User: How can a small helical binder grip a protein surface where greasy side chains lie among charged ones? The target is the polynucleotide kinase PNKP phosphatase domain-containing protein.

Target: MFVIFDLDGTLADVDHRRHLVNGPRPDWPSFYRSCVSDSPKHEVIGALKAHLKAGHRVEIWSGRSDEVRAHTHDWLEEHGIDPSLLTRMRDARDFTPDHILKRNWLMACDARPDAVYDDRNKVVDMWRAEGIPCFQVAPGDF

Starting binder: MTEEERREARNFRAAMRFLERLLDEIERARDPEEREALIAVFRTLLEAVARALEEEGEDEGFRAEYEDLRRRLR

Predicted starting complex, target first:
């Protein structure tokens, strides 16, 4: 089996930094740099580890800017996740909306995933429109 | 059937096929820790399917397939 996990809002809880971009003057640079303080979503990380233990191909595809790739790798290691699983990350100069960006990655990938774990409605809708089952993660629930 | 109903049916079928494959792996798993971890994933994902069935209204065919899969896990 081949499964894909989203990062922000799926493996990592981003609630503590939402305030940086909720207002009329969003601070995207600070939002991205605060990722080092994200709480882990243990149930989702448990699912990722279960797929790995079963010998499944697991990848992390994130719309997070690669400006914070090093911080992201540190966070993954801190929470017991091999950073090499992060195979797709947003180029810092790429402003494509997440659902289009991930569809482009799907079309360029050597295989189709059997399932995806993601939290954003537009992205979930995109995966399902492509005929791929997508399990939508909510804060505190799976 | 409307186009939306066809899309919903495809999404349900795709999710059920994935869960069936996951269940087959659970049944073949020899490591108790691997099996237990996969069972927890399966139950969580099956609950997500149940929630979708409730939100989109009941379809007797989909509910029957859901209940058949749920019974296999025991």

Expert: It has to cover the nonpolar patches without stranding charges away from water. All structures and outcomes here are model predictions, so experiments might disagree. Each step makes replacements in the binder and is compared with the template, the best design so far.

User: Start with E34R and T44V in the second helix. Glu34 touches target Lys53 and Ala54, and Thr44 touches target Phe142. Does the variant retain, exceed or fall short of the template's binding?

Expert: It is predicted to exceed it and becomes the template. Arg34 hydrogen-bonds to the backbone of target Ala54, while Val44 meets target Val137. Either the polar bond or the nonpolar contact could be responsible.

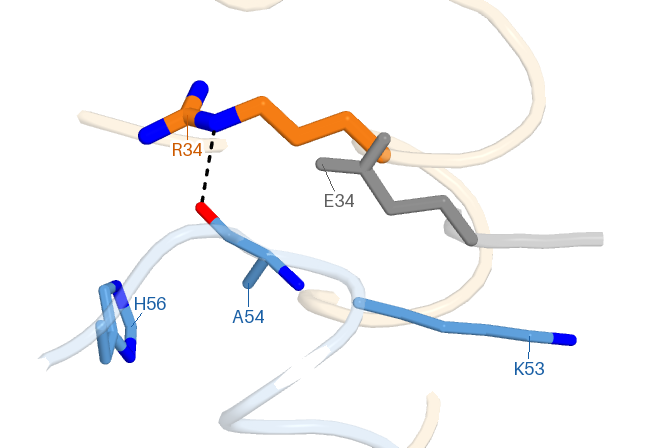
E34R beside target Lys53, Ala54 and His56, with the old side chain gray, the new one orange and target residues blue. Dashes in these pictures mark polar contacts in a single prediction; the discussion ignores those that don't recur across predictions.

User: Ala48, in the same helix, grazes target Phe135, Gln136 and Val137. Is A48F affinity-enhancing, affinity-reducing or neutral?

Expert: About neutral in the prediction, so Ala48 stays. The ring reaches target Glu43, Tyr117 and Val137, and binder Arg51 forms a salt bridge with Glu43, yet these additions bring no clear benefit.

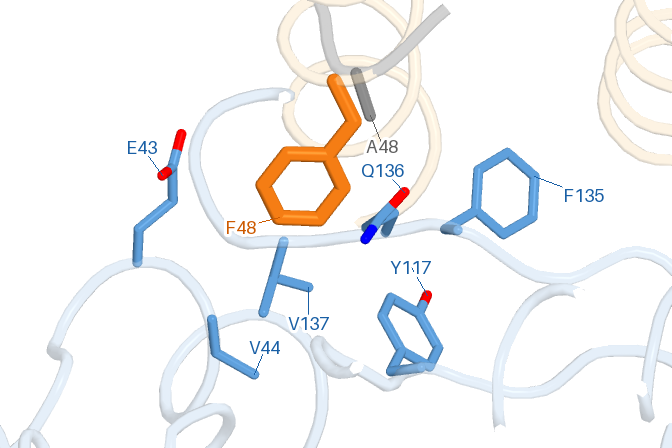
A48F near target Glu43, Tyr117 and Val137.

User: Phe18, in the first helix, lies against target Met1, Asp114, Ala115 and Phe135. How does predicted affinity change with F18L?

Expert: It falls. Leucine keeps only Met1 and Phe135, and binder Arg21 loses some packing too. The smaller side chain probably covers this broad patch less well.

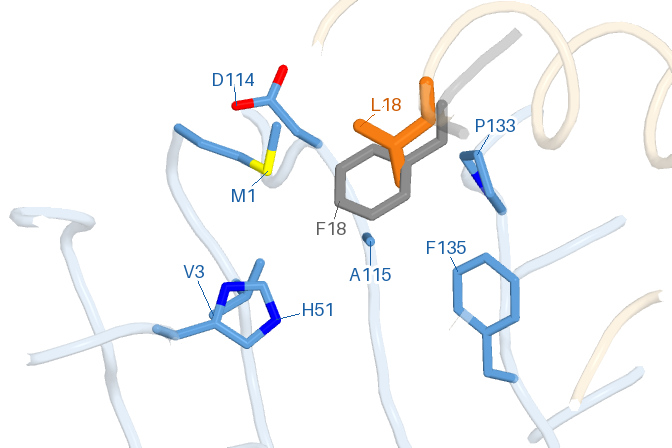
F18L among target Met1, Asp114, Ala115 and Phe135.

User: Nearby Arg21 rests on target Met1 and forms a salt bridge with target Asp114. Does R21F leave binding unchanged?

Expert: No, predicted binding drops sharply, and the binder cannot be placed reliably. A phenyl ring cannot pair with aspartate, which suggests the salt bridge is an important anchor.

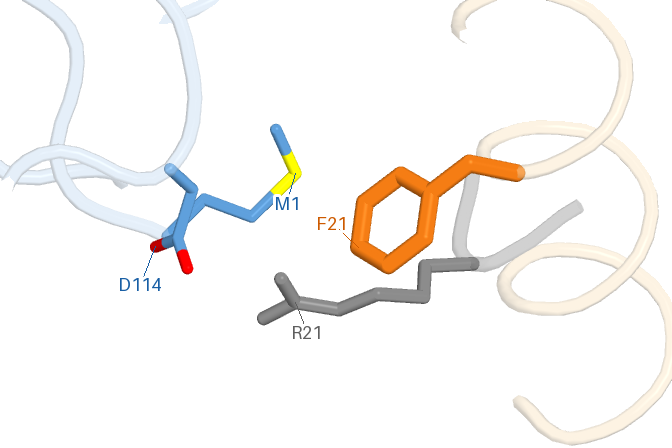
R21F with target Met1 and Asp114.

User: Glu25 touches target Met1 and hydrogen-bonds to target His56, while Ala48 sits at the edge of target Phe135. Good or bad for binding: E25D with A48V?

Expert: Neither, as modelled, and the template stands. The shorter Asp25 loses the hydrogen bond, while Val48 settles against Phe135. A loss and a gain may cancel, or both may matter little.

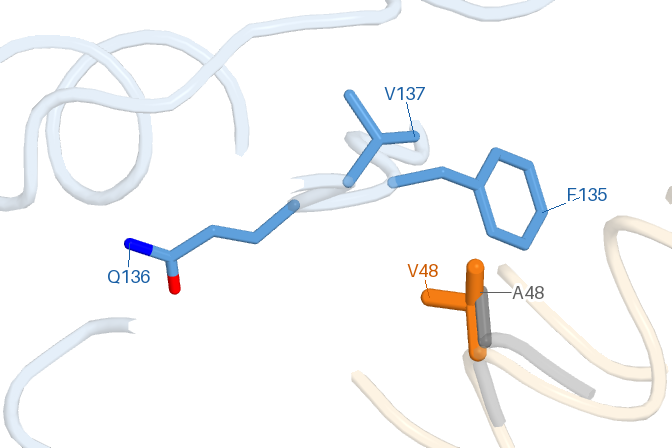
A48V beside target Phe135, Gln136 and Val137.

User: In the second helix, Leu38 covers target Ala54 and Glu55 brushes target Phe142. What is the net effect of L38N with E55F?

Expert: A large predicted loss, with no dependable binding arrangement. A polar amide probably suits alanine's methyl group poorly, though the added ring could also be at fault.

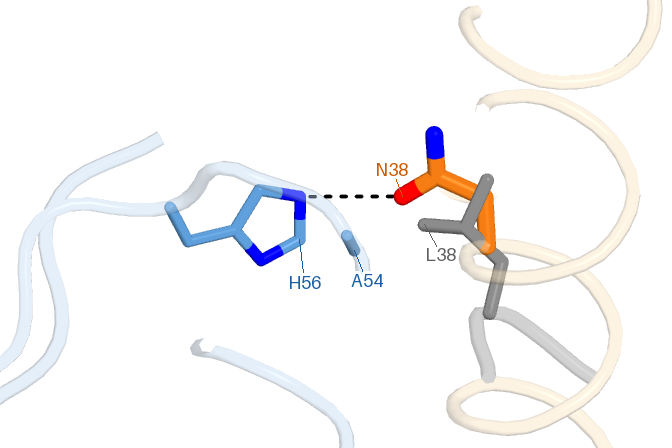
L38N near target Ala54 and His56.

User: Now L38I, over the same alanine, with R51E. Arg51 only skims target Gln136, Val137 and Ala138. Does this match, beat or trail the template?

Expert: It trails far behind in predicted binding. Ile38 still touches Ala54, and Glu51 has no lasting partner. Reversing a charge within reach of target Glu43 may hurt, as may isoleucine's branching, but the contacts do not settle it.

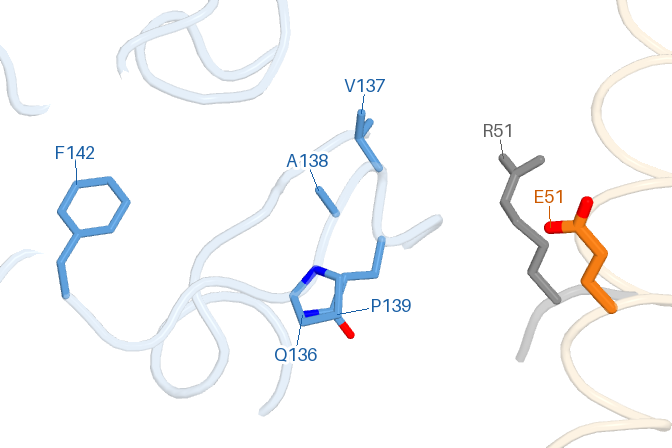
R51E near target Gln136, Val137 and Ala138.

User: How would you categorise F18W with L38K? Phe18 spans the target patch from Met1 to Phe135, and Leu38 meets target Ala54.

Expert: Strongly affinity-reducing in the model, with no trustworthy pose. Tryptophan may be too bulky, or lysine may bring charge onto a nonpolar spot.

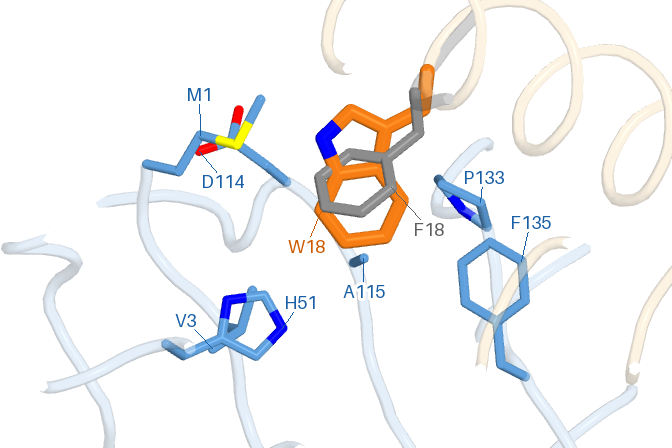
F18W, with the variant laid onto the earlier design's pose, near target Met1, Asp114 and Phe135.

User: Val41, in the second helix, sits against target Ala50 and His51. What happens to affinity with V41I?

Expert: Predicted affinity rises, and Ile41 joins the template. Its partners are the same, so the extra carbon probably fills the space against that target helix more snugly.

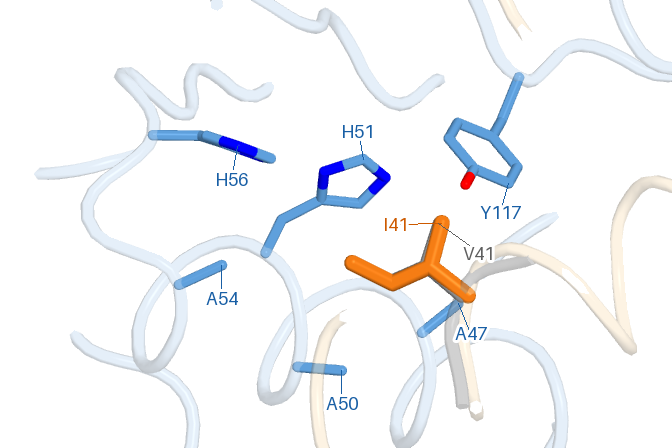
V41I against target Ala50 and His51.

User: Next come N11Q, A15R, F18H and V49W together. Asn11 touches target Arg128, Ala15 touches target Phe135, and Val49 grazes it. Phe18's patch now includes target Pro133. Is binding unchanged?

Expert: No, it is predicted to go down. Gln11 and His18 keep their predecessors' partners, and Trp49 finds none. Arg15 adds contacts but brings positive charge close to Arg128. That repulsion or the more polar ring at 18 could contribute.

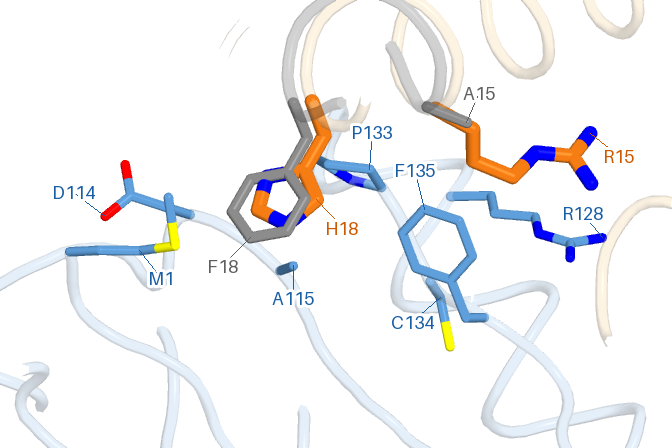
F18H and A15R near target Arg128, Pro133 and Phe135.

User: Glu33, in the second helix, scarcely reaches target Lys53. Is E33D good or bad for binding?

Expert: Neither, by prediction, so Glu33 remains. Aspartate keeps the charge and the marginal contact, which probably contributes little either way.

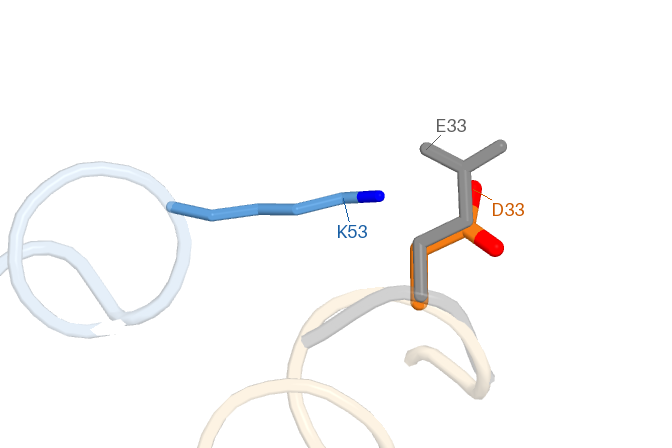
E33D beside target Lys53.

User: What is the net effect of N11D alone, where the first helix's Asn11 leans on target Arg128?

Expert: A net loss in predicted binding. Asp11 still touches Arg128, but no salt bridge appears despite the opposite charges. The contacts leave the decline unexplained.

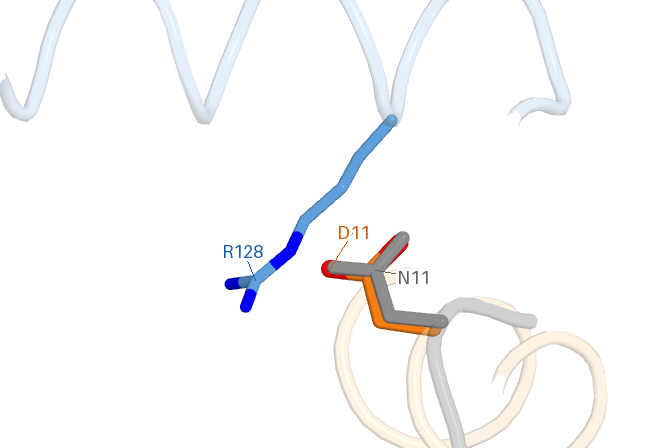
N11D beside target Arg128.

User: Combine E4R, N11D, E25Q and A48F. Glu4 has no regular partner. On the target, Asn11 touches Arg128, Glu25 contacts Met1 and His56, and Ala48 brushes Phe135 and Gln136. How does this compare with the template?

Expert: It exceeds the template's predicted binding, and all four replacements carry forward. Arg4 stays clear of the target, Asp11 and Gln25 preserve the old contacts, and Phe48 reaches target Glu43, Tyr117 and Val137. The added packing is tempting as an explanation, but A48F alone was neutral on an earlier template and N11D alone was unfavorable. The credit belongs to the combination.

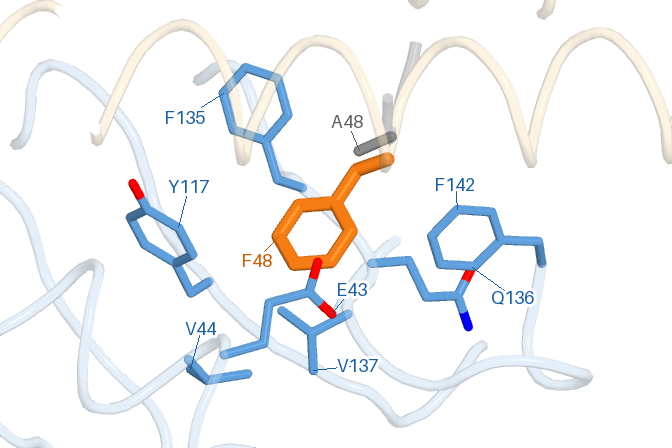
A48F among target Glu43, Tyr117, Val137 and Phe142.

User: Arg10, in the first helix, lightly contacts target Arg128 and Ala129, and Leu38 still covers target Ala54. Which category fits R10F with L38V?

Expert: Affinity-reducing, as computed. Phe10 meets target Arg128 and Phe135, and Val38 keeps Ala54, but the binder shifts. Its Asp11, Phe18 and Gln25 each lose a contact, which may outweigh those gained.

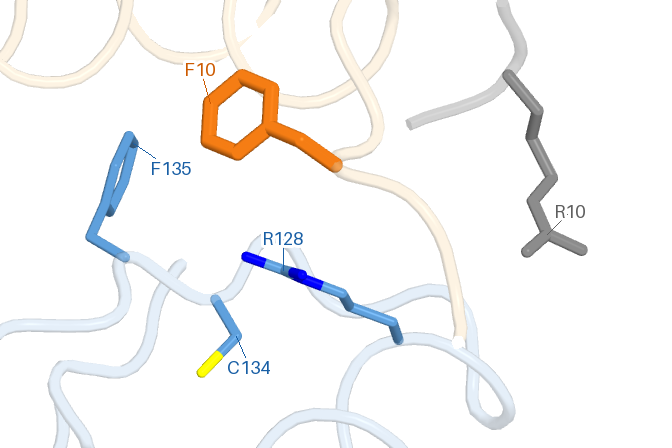
R10F near target Arg128, Cys134 and Phe135, with the old binder laid onto the new pose.

User: Ile41 lies against target Ala50 and His51, and Ala52, farther along the helix, against target Phe142. How does affinity respond to I41T with A52I?

Expert: Predicted affinity falls steeply. Thr41 keeps His51 and hydrogen-bonds to the backbone of Ala50, while Ile52 loses Phe142. The new bond apparently cannot make up for the nonpolar packing lost across the two positions.

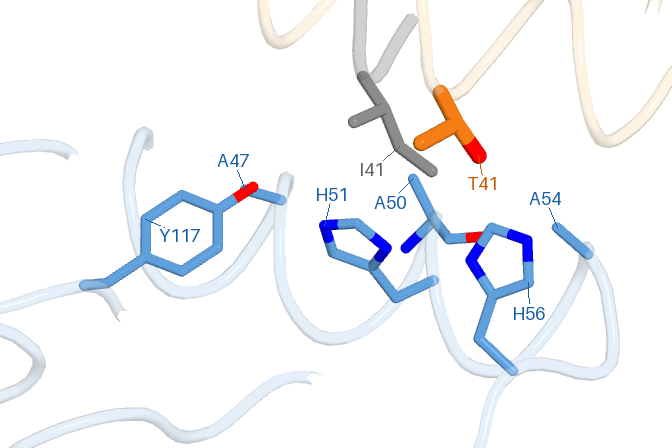
I41T beside target Ala50 and His51.

User: Leu45, in the second helix, touches target Tyr117 and Phe135, and Val49 skims the latter. Do L45V and V49W leave binding as it is?

Expert: No, modelled binding goes down. Val45 keeps both aromatic partners, Trp49 again finds none, and the first helix loses some contacts. Valine may be too short, or tryptophan may disturb how the helices sit.

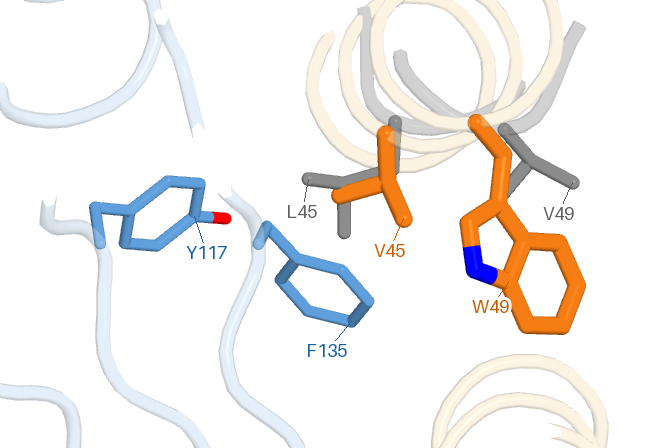
L45V and V49W near target Tyr117 and Phe135.

User: Ala37 nestles against target Ala50, Lys53 and Ala54, one turn from Ile41 on target Ala50 and His51. Good or bad: A37Q with I41N?

Expert: Very bad for predicted binding, and the pose becomes uncertain. Glutamine may crowd a close approach between helices, while asparagine puts a polar group where hydrocarbon fitted.

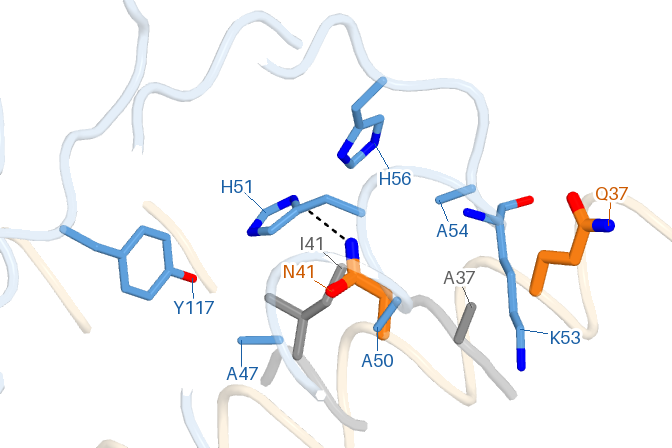
I41N and A37Q near target Ala50, His51, Lys53 and Ala54.

User: And the net effect of I41Q alone, at that same contact with target Ala50 and His51?

Expert: A large predicted loss, again without a reliable pose. This isolates position 41: burying an amide there probably costs hydration that the site cannot repay. That fits the threonine and asparagine variants too.

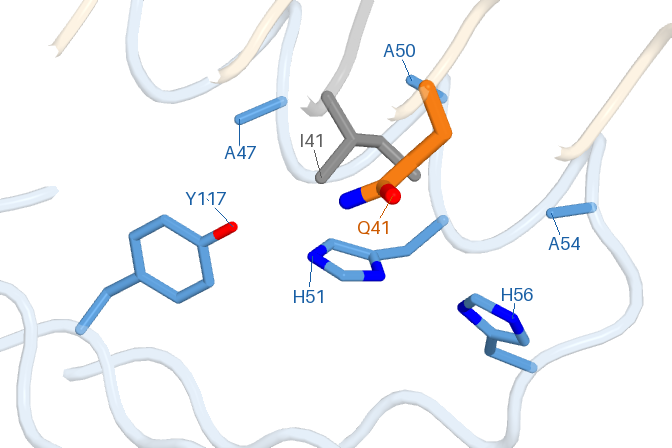
I41Q near target Ala50 and His51.

User: Which design is best overall?

Expert: The one carrying E4R, N11D, E25Q, E34R, V41I, T44V and A48F. It is predicted to bind far better than the starting binder, with a confidently modelled interface.

Final binder: MTERERREARDFRAAMRFLERLLDQIERARDPERREALIAIFRVLLEFVARALEEEGEDEGFRAEYEDLRRRLR

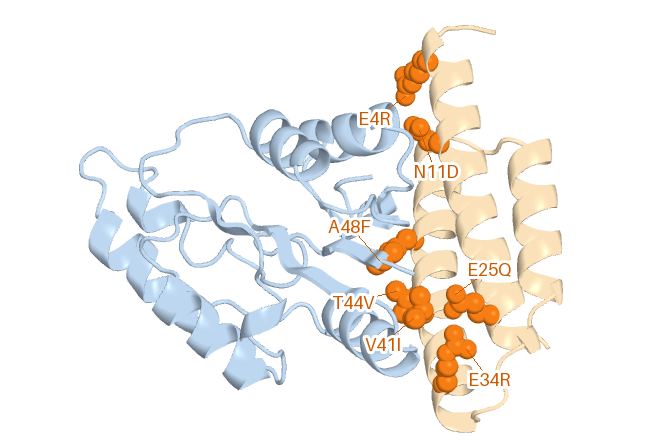
The whole final complex, with the target pale blue, the binder pale orange and side chains that differ from the start as orange spheres.

User: What does this target want from a binder?

Expert: The predictions favor a nonpolar center with polar anchors beside it. The clearest evidence supports binder Ile41 against target Ala50 and His51, Phe18 across the patch containing target Met1, Pro133 and Phe135, and Arg21 paired with target Asp114.

Support is less direct for binder Leu38 and a small Ala37 against target Ala54, Leu45 on the target's Tyr117 and Phe135, and Ala52 on target Phe142, since these changed only alongside other positions. Likewise, binder Arg34 and Phe48 helped only as members of combinations, while position 33 accepts either acid.

The predictions argue against polar side chains at 41, shrinking Phe18 and removing Arg21's charge. More tentatively, they discourage positive charge at 15 near target Arg128, negative charge at 51 near target Glu43, and tryptophan at 49.